Engineer: The target is a fimbrial protein from Pantoea rodasii, possibly one domain of it.
Target sequence: MTVGVGEDGNATVNVLSGDTDTDFVRVSVSKVINPGTPKEEETKINDFTENDLAVTPMKMAIPPGMTRVVRLVSIIPPARETTWRVYFESVTADAFNNVPATAARSKTAQVGISIVWGALVHVAPEHVVARANYKAGTGELINTGTIRLPLSQVETCDVSNQCEQKKVTATVYPGMHFTVKNMHFRPENHYRIKYKNWITGKEEEVSLLPENPGAKH
Starting binder: MIFLKDDDDDDDDDFVLMIRITLKLPGTDEEVIEFKKPWKDFGGDPDKIAEFIKEKVKEVLEKVLQ

Here is the predicted structure of the unmutated complex.
């Protein structure tokens, strides 16, 4: 499940209980660091200043067959799109109420297994900018805009305006780099990327410009 | 037990299944170990989900029983 908190700053997740028992659901939030890269990791929200994403409620009791709404709110729109995981876990009533495990001192080991559902959440930037630059002499591009770019194509046009399209499947997050396989960007060519803009919901294209415009021929 | 999603805002499969394994040995603090796998990697197959759970529980138990 992927949820976008768009320009209106609000999104919802519906949480449904099954037929048999009340579900006591606890919500937790992690920020995704270095998204879309091999160094992608999650950091619990209390390791950061908290202004990008609010999630409410953080716990709920859901009677059998009932639905509860969790609201995702962008309080202060970030300068660049942020990415989060919001986890939904059905817990025991004691865990839900923060009752310490005061059970008798068992002489046996205890193993608990819980299944936790993690939704991916994206928060729209204050200003939506789709932009990327290439490093001449390499296959590397950088997202210099504010939204993630799920690339589908890179187009190369030469000085005679003869164009060739190369399929690419990668999502490049703001400030992240990506190397296009078997590509060597040259300043004499013109490049365009095709991507889905999740804010507009449309497939779009933008020119891919050199990192240092006017420095190359 | 579980939950669902609305319809129009959910346009891909980046949903993650996490297994949280808690282990409490007598006289020790509770240990929590988490494993994550993208939901799409299961292909909606209950057997693949069960095998992932079994594999990770076995991995934790082997560590403890050594």
């Amino acid at each position: 499940m992927t949820v976008g908190v768009g320009e209106d700053g609000n999104a919802t997740v519906n949480v449904l209980s099954g037929d048999t028992d009340t579900d006591f659901v606890r919500v937790s939030v992690s920020k995704v660091i270095n998204p879309g890269t091999p160094k992608e990791e999650e950091t619990k929200i209390n390791d950061f200043t908290e202004n990008d994403l609010a999630v409410t409620p953080m716990k709920m009791a859901i009677p059998p067959g009932m639905t509860r709404v969790v609201r995702l709110v962008s309080i202060i729109p970030p300068a660049r799109e942020t990415t989060w995981r919001v986890y939904f876990e059905s817990v025991t009533a004691d865990a839900f109420n923060n009752v310490p495990a005061t059970a008798a001192r068992s002489k046996t080991a205890q193993v608990g297994i819980s299944i936790v559902w993690g939704a991916l959440v994206h928060v729209a930037p204050e200003h939506v900018v789709a932009r990327a630059n290439y490093k001449a002499g390499t296959g590397e591009l950088i997202n210099t805009g504010t939204i993630r770019l799920p690339l589908s194509q890179v187009e190369t046009c030469d000085v005679s305006n003869q164009c060739e399209q190369k399929k690419v499947t990668a999502t490049v997050y703001p400030g992240m780099h990506f190397t296009v396989k078997n590509m060597h960007f040259r300043p004499e060519n013109h490049y365009r990327i095709k991507y889905k803009n999740w804010i507009t919901g449309k497939e779009e294209e933008v020119s891919l410009l050199p990192e240092n415009p006017g420095a190359k021929h | 037990m579980i939950f669902l999603k609305d319809d129009d805002d959910d346009d891909d499969d980046d949903f993650v299944l996490m297994i949280r394994i808690t282990l409490k040995l007598p006289g020790t603090d509770e240990e929590v170990i988490e494993f994550k796998k993208p939901w799409k990697d299961f292909g909606g197959d209950p057997d693949k989900i069960a095998e992932f759970i079994k594999e990770k529980v076995k991995e934790v138990l082997e560590k403890v029983l050594q």
All structures and binding effects here come from computation, not from laboratory measurement. The first step takes the starting binder as the parent sequence and joins two loop mutations, D7P + F15L. What happens?

Analyst: Predicted affinity increases by a large margin, and this double mutant becomes the parent sequence. In the binder, D7 makes no lasting contact with the target, and P7 only brushes target N14. F15 rests against target M1, whereas L15 reaches both M1 and W117. Binder L4 also gains contact with W117. The added nonpolar contact around W117 probably helps, but the two mutations come together, so neither can take the credit alone.

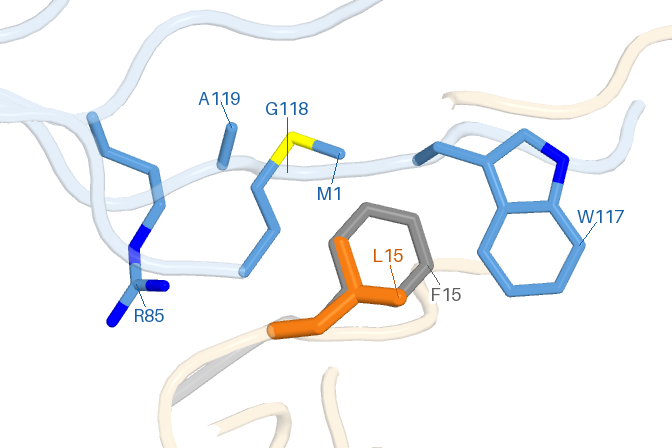
Close-up of F15L, old side chain gray and new one orange, with target residues M1, R85, W117, G118 and A119 in blue. These views use one predicted model apiece and draw its polar contacts as dashes; the discussion ignores those that don't recur across predictions.

Engineer: The next step stays in the binder's acidic loop: D6N + D11S + D12Y. How does the trio fare?

Analyst: The modelled interface improves, and all three mutations are carried forward. D6 leans on target M1; N6 keeps that contact, adds V3, and its side chain hydrogen-bonds to the backbone of T2. S11 has the same faint contact with M1 and T2 as D11 did. D12 hardly meets M1, while Y12 lies against it and pairs with it backbone to backbone. Binder L17 loses its contact with target I115. Swapping acids for an amide and an aromatic ring plausibly suits this edge, though the trio isn't separated.

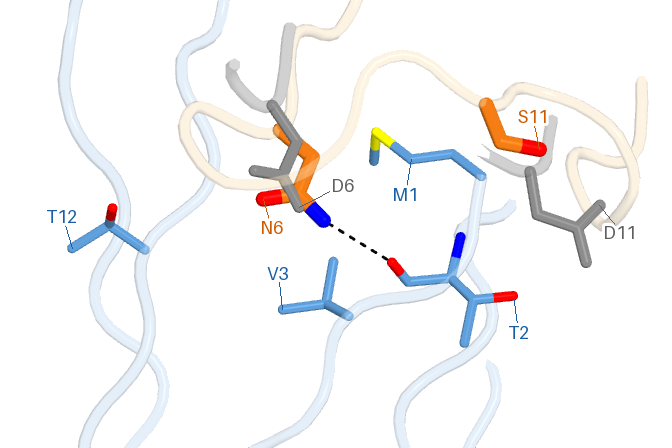
Close-up of D6N and D11S, with target residues M1, T2, V3 and T12 drawn.

Engineer: From that new parent sequence, K5S + L15V changes strand 1 and the loop before strand 2. Does it help?

Analyst: No, it is computed to be strongly unfavorable, and the parent sequence stays. S5 keeps the backbone pairing that K5 makes with target N14. L15 touches target M1 and W117, but V15 touches only M1, probably because valine is shorter. The binder also loses backbone hydrogen bonds from M1 to target D23 and from I2 to W117, along with N6's bond to T2. Some contacts appear, such as F3 against target L16, but they don't make up for the losses in the prediction.

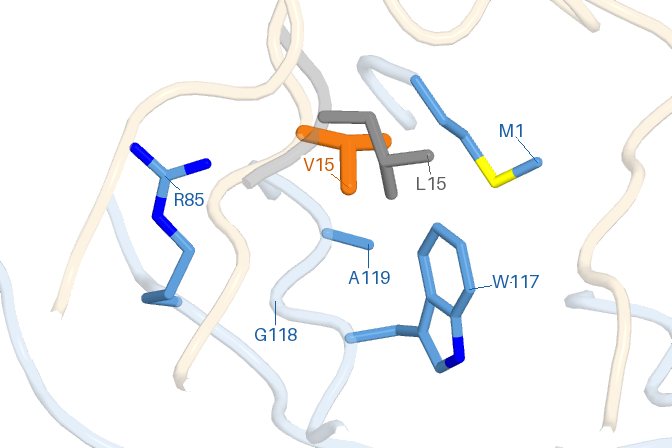
Close-up of L15V, with target residues M1, R85, W117, G118 and A119 drawn.

Engineer: Position 15 comes up again, now with a strand 2 residue: L15P + L23V. What is the result?

Analyst: Predicted binding is greatly reduced, so the parent sequence is kept. The binder shifts on the target. L15 sits against target M1 and W117; P15 sits against I115 and W117. L23 has light contact with target Q110 and V111, and V23 has only light contact with A109. Y12 no longer rests on target M1, and D14 loses its hydrogen bond to T2. Proline's rigid backbone may disturb the loop, but L23V is present too, so the cause stays open.

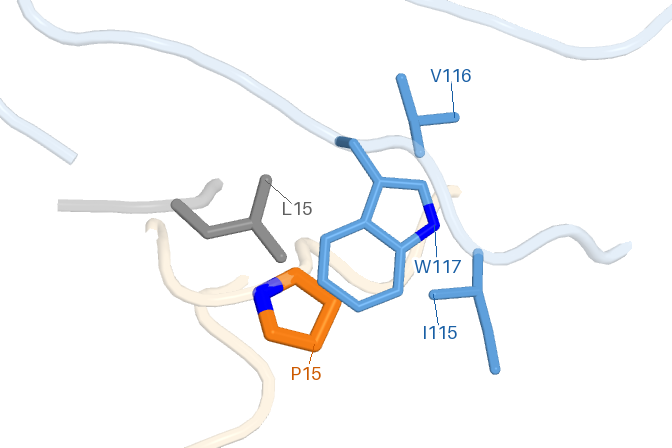
Close-up of L15P, the old binder laid onto the new pose, with target residues I115, V116 and W117 drawn.

Engineer: Now N6G + Y12M + R20L, which alters two loop residues and one in the middle of strand 2. Better or worse?

Analyst: Worse: predicted affinity decreases, and none of the three is kept. N6 contacts target M1 and V3 and bonds to the T2 backbone; G6, with no side chain, merely grazes M1 and T12. Y12 pairs with M1 and lies against it, but M12 hardly meets it. R20 forms a salt bridge with target E89, while L20 can only rest against E89 and V116. L20 keeps the backbone pairing with S114. The lost charge pair is a likely contributor, alongside the weakened loop.

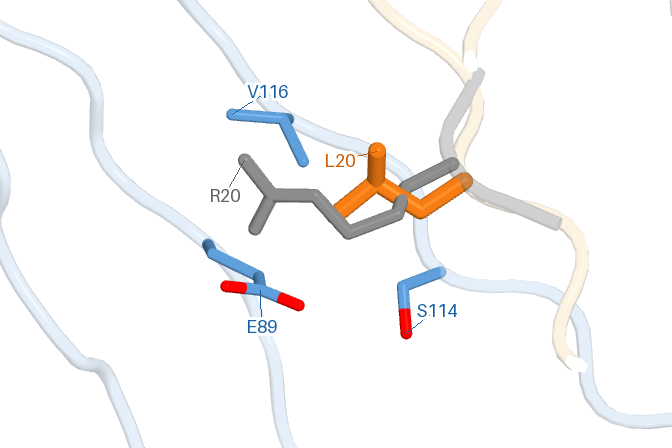
Close-up of R20L, with target residues E89, S114 and V116 drawn.

Engineer: The next candidate is S11W + M18T + W39M, spread over a loop, strand 2 and a second loop. Does the parent sequence change?

Analyst: It doesn't, because the modelled interface deteriorates badly. S11 has slight contact with target M1 and T2; W11 pairs with M1 through its backbone and reaches W117. M18 covers target Y87 and V116, but the smaller, more polar T18 covers only V116, with its backbone pairing intact. W39 and M39 both rest on W117, though methionine lacks the aromatic ring. Meanwhile Y12 loses both its contacts with M1. Tryptophan's bulk at position 11 may displace Y12, but the three mutations can't be ranked.

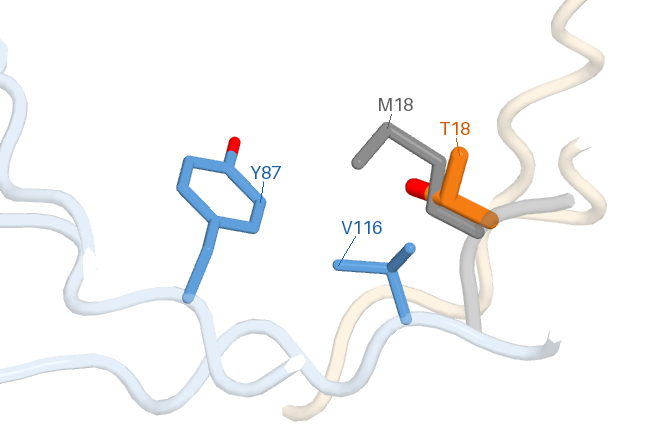
Close-up of M18T, with target residues Y87 and V116 drawn.

Engineer: Consider R20F + V57I, one mutation on strand 2 and one on the binder's helix. What is predicted?

Analyst: The pair is predicted to impair binding, and the parent sequence holds. R20 has its salt bridge with target E89; F20 has none and lies against S114 and V116 instead, still pairing with S114 through the backbone. V57 meets target I113, and I57 meets V111 as well. So there is more nonpolar contact and still a poorer prediction, which suggests that greasy surface doesn't replace the charge pair. K36 also loses a hydrogen bond to target Y87.

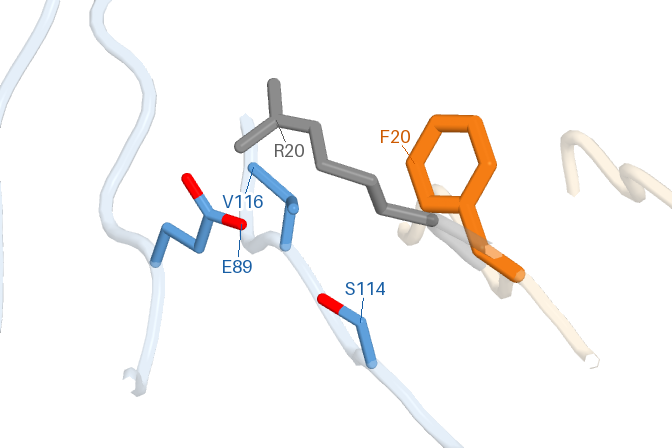
Close-up of R20F, with target residues E89, S114 and V116 drawn.

Engineer: V57I returns with a different partner in K5A + V57I. Does that change the picture?

Analyst: Not for the better: predicted binding is reduced again, and the parent sequence remains. A5 retains K5's backbone pairing with target N14. V57 rests on I113, whereas I57 has only light contact with V111 and I113, while nearby I53 gains contact with I113. R20 loses its packing against E89. These small shifts don't clearly explain the drop, and the two mutations can't be told apart.

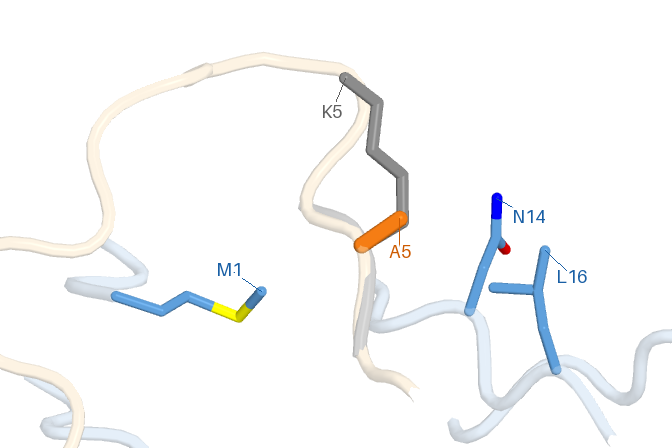
Close-up of K5A, with target residues M1, N14 and L16 drawn.

Engineer: What about I2M + D14E + K24R, three swaps that each keep the general character of the side chain?

Analyst: Predicted binding is essentially unchanged, so the parent sequence stays as it is. I2 fills a nonpolar patch formed by target V15, V25, F88 and W117, next to D23; M2 holds all of these and extends to E89 and S90. D14 hydrogen-bonds to target T2, and E14 loses that bond but keeps its backbone bond to R85 and its contact with L120. R24 pairs with Q110 through the backbone just as K24 does. Similar size and charge probably account for the tolerance.

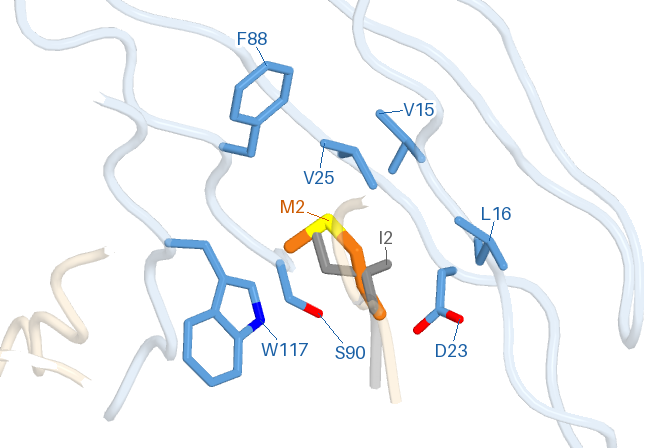
Close-up of I2M, with target residues V15, L16, D23, V25, F88, S90 and W117 drawn.

Engineer: F3H + R20I puts one mutation on each of the two strands that face the target. How does it do?

Analyst: It is computed to be unfavorable, and the parent sequence is retained. F3 touches target W117; H3 loses that contact but still pairs with L16 through the backbone. R20 bridges to E89, while I20 turns to V116 and keeps only the backbone pairing with S114. An uncharged isoleucine can't form the salt bridge, a plausible part of the loss. F3H may add to it.

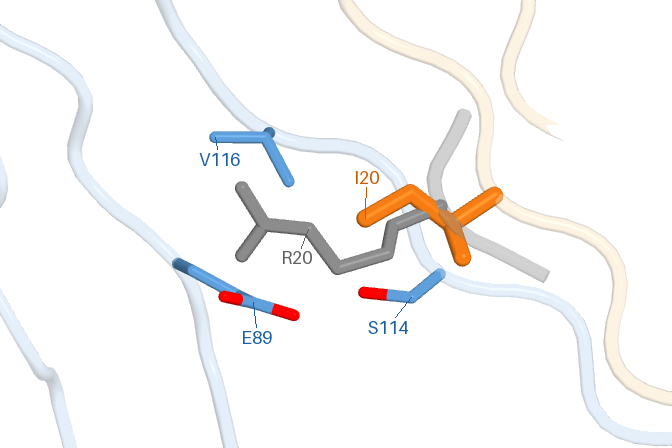
Close-up of R20I, with target residues E89, S114 and V116 drawn.

Engineer: V16A + R20S makes two strand 2 side chains smaller. What follows?

Analyst: Predicted affinity falls sharply, and the parent sequence stands. V16 rests on target R85 and pairs with G118; A16 keeps both and also touches G118. R20 has its salt bridge and packing at E89, and S20 has neither, only the backbone pairing with S114. The missing charge and reach are the clearest change, though the smaller A16 may matter as well.

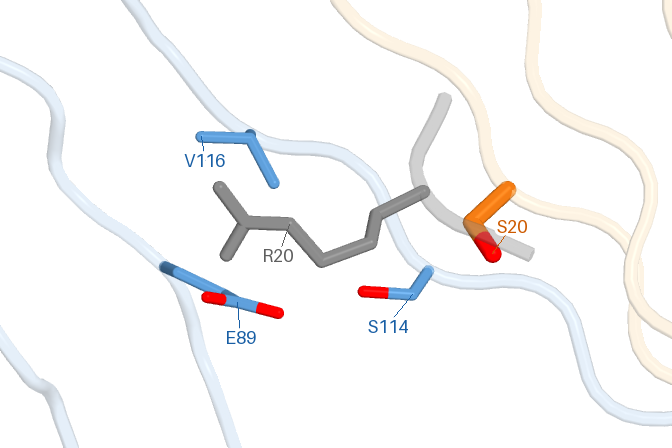
Close-up of R20S, with target residues E89, S114 and V116 drawn.

Engineer: Next, K24A + W39Y, at the end of strand 2 and in a loop. Does the prediction move?

Analyst: It does: the pair is predicted to improve binding, and it becomes part of the parent sequence. A24 makes the same backbone pairing with target Q110 as K24. W39 and Y39 both rest on W117, so the aromatic contact survives in a smaller, more polar residue. On the helix, I53 gains contact with target I115. Those contacts hardly explain the gain, and it can't be divided between the two mutations.

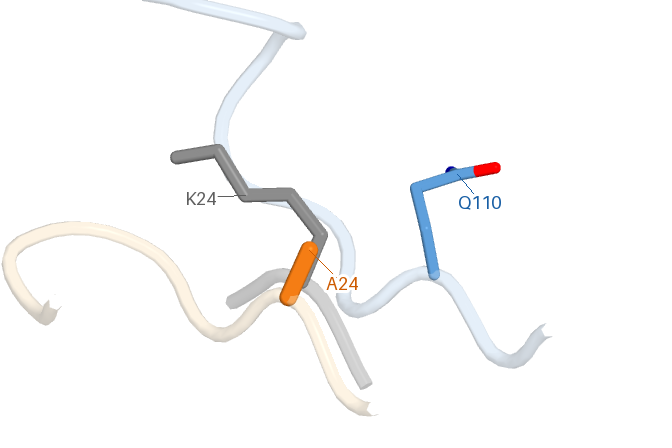
Close-up of K24A, with target residue Q110 drawn.

Engineer: With A24 and Y39 in place, S11T + R20Q + L23F is up. What does it do?

Analyst: Predicted binding is reduced, and the parent sequence is unchanged. S11 lightly meets target M1 and T2, and T11 only M1. R20 bridges to E89; Q20 is polar but uncharged, so it loses the bridge and rests on V116, still pairing with S114. L23 sits against V111, while the larger F23 has only light contact with Q110 and V111. Loss of the charge pair is again a reasonable suspect, but not an isolated one.

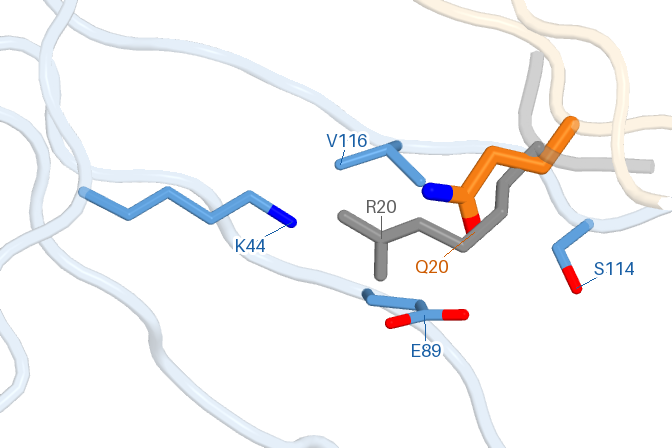
Close-up of R20Q, with target residues K44, E89, S114 and V116 drawn.

Engineer: D13E + V16I adds a little length to a loop acid and a little bulk to strand 2. Is there any effect?

Analyst: Almost none: the modelled interface is neither better nor worse, and the parent sequence remains. D13 and E13 both graze target M1. I16 repeats V16's contact with R85 and its backbone pairing with G118. The extra carbon finds nothing new to touch, which fits the flat result.

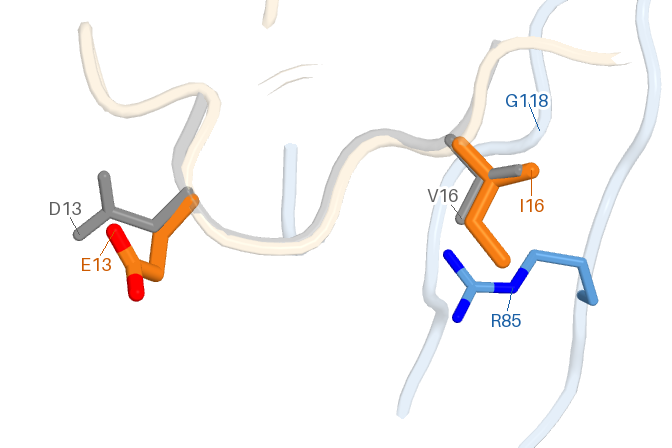
Close-up of V16I and D13E, with target residues R85 and G118 drawn.

Engineer: V16I appears again in K5E + V16I + L25I. Does the company matter?

Analyst: Apparently not, since predicted affinity holds steady and the parent sequence is kept. K5 pairs with target N14 through the backbone; E5 does too, and adds a side-chain hydrogen bond to N14. I16 matches V16 at R85 and G118, and L25 and I25 both just meet A109. M18 loses contact with Y87. The reversed charge at position 5 is evidently tolerated here.

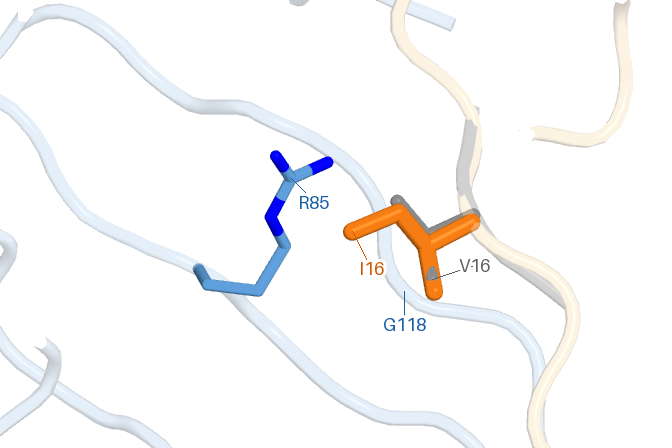
Close-up of V16I, with target residues R85 and G118 drawn.

Engineer: K5E + D14N changes charge at two positions. Where does that leave the prediction?

Analyst: Predicted binding is unchanged, and so is the parent sequence. E5 again adds a hydrogen bond to target N14 to the backbone pairing that K5 already has. N14 in the binder keeps everything D14 does: the bond to T2, the backbone bond to R85 and the contact with L120. An amide seems able to stand in for the acid, so the negative charge itself looks dispensable.

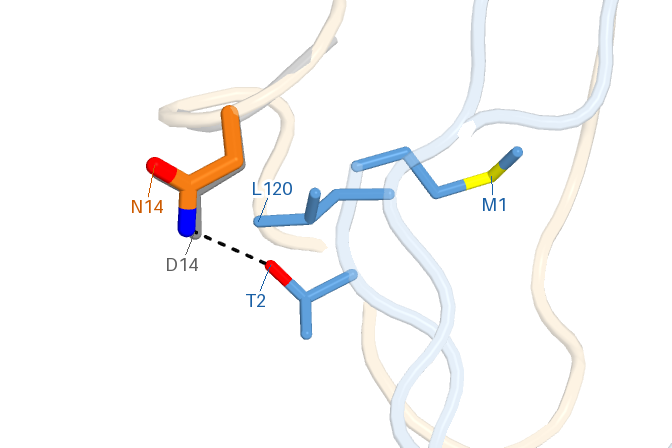
Close-up of D14N, with target residues M1, T2 and L120 drawn.

Engineer: Then F3K + K5E, both on strand 1. Gain or loss?

Analyst: Neither; the computed effect is neutral, and the parent sequence stays. K3 preserves F3's backbone pairing with target L16. E5 preserves K5's pairing with N14 and this time leans on L16. I2 loses contact with F88. Both positions seem to contribute mainly through the backbone, which would explain why such different side chains are accepted.

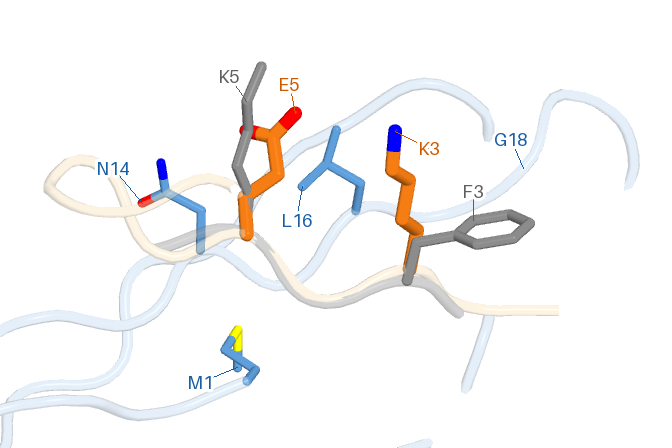
Close-up of K5E and F3K, with target residues M1, N14, L16 and G18 drawn.

Engineer: And A24F + L25E, where strand 2 runs into a loop?

Analyst: Predicted affinity stays level, so neither mutation is adopted. A24 pairs with target Q110 through its backbone; F24 does the same and adds contact with A101 and Q110. L25 lightly meets A109, and E25 makes no lasting contact. The added ring contact brings no predicted benefit, perhaps because this edge contributes little.

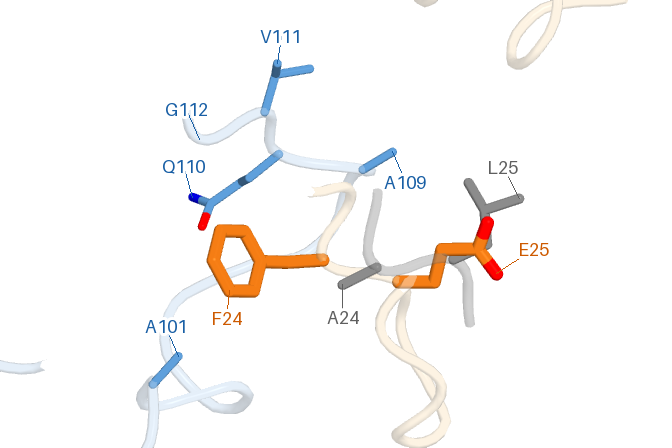
Close-up of A24F and L25E, with target residues A101, A109, Q110, V111 and G112 drawn.

Engineer: That was the last step. Which sequence is best overall, and how does it differ from the start?

Analyst: The best is the parent sequence left by K24A + W39Y. It also carries D7P, F15L, D6N, D11S and D12Y, and its predicted affinity is far above that of the starting binder.
Final binder: MIFLKNPDDDSYDDLVLMIRITLALPGTDEEVIEFKKPYKDFGGDPDKIAEFIKEKVKEVLEKVLQ

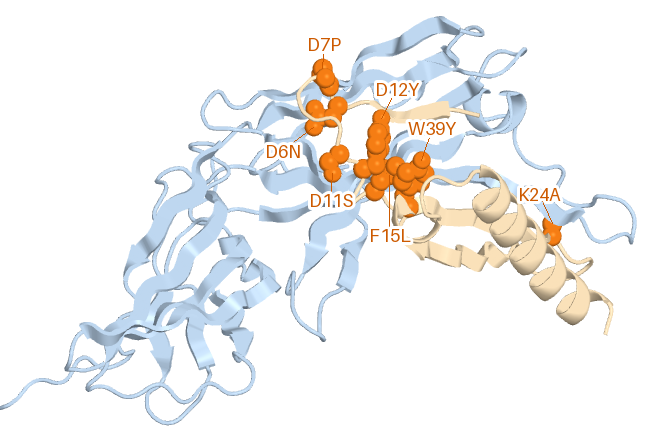
The whole final complex, target pale blue and binder pale orange, with the side chains that differ from the start shown as orange spheres.

Engineer: What does this target want from a binder?

Analyst: The predictions favor two binder strands that pair with the target's exposed strands: strand 1 along N14 and L16, strand 2 from Q110 to G118. Where a residue works mainly through its backbone, the side chain is fairly free. K5E is tolerated in three combinations, and V16I in two.

Position 20 gives the most consistent signal. Arginine faces target E89, and leucine, phenylalanine, isoleucine, serine and glutamine all appear in weaker predictions. Each had company, but the safest choice is to keep the positive charge.

Around target W117 and M1, the predictions favor nonpolar and aromatic side chains: leucine at 15, a medium-sized nonpolar residue at 2, and tyrosine at 39. Avoid valine or proline at 15; both come with large predicted losses, though never alone. Methionine at 39 and threonine at 18 share one large loss, so both are doubtful.

In the loop beside target M1 and T2, asparagine at 6 and tyrosine at 12 belong to a favorable set, while glycine and methionine there belong to an unfavorable one. A bulky tryptophan at 11 is a risk. Position 14 accepts aspartate, glutamate or asparagine.

Finally, more contact isn't always better: R20F and A24F both add some, and neither improves the prediction.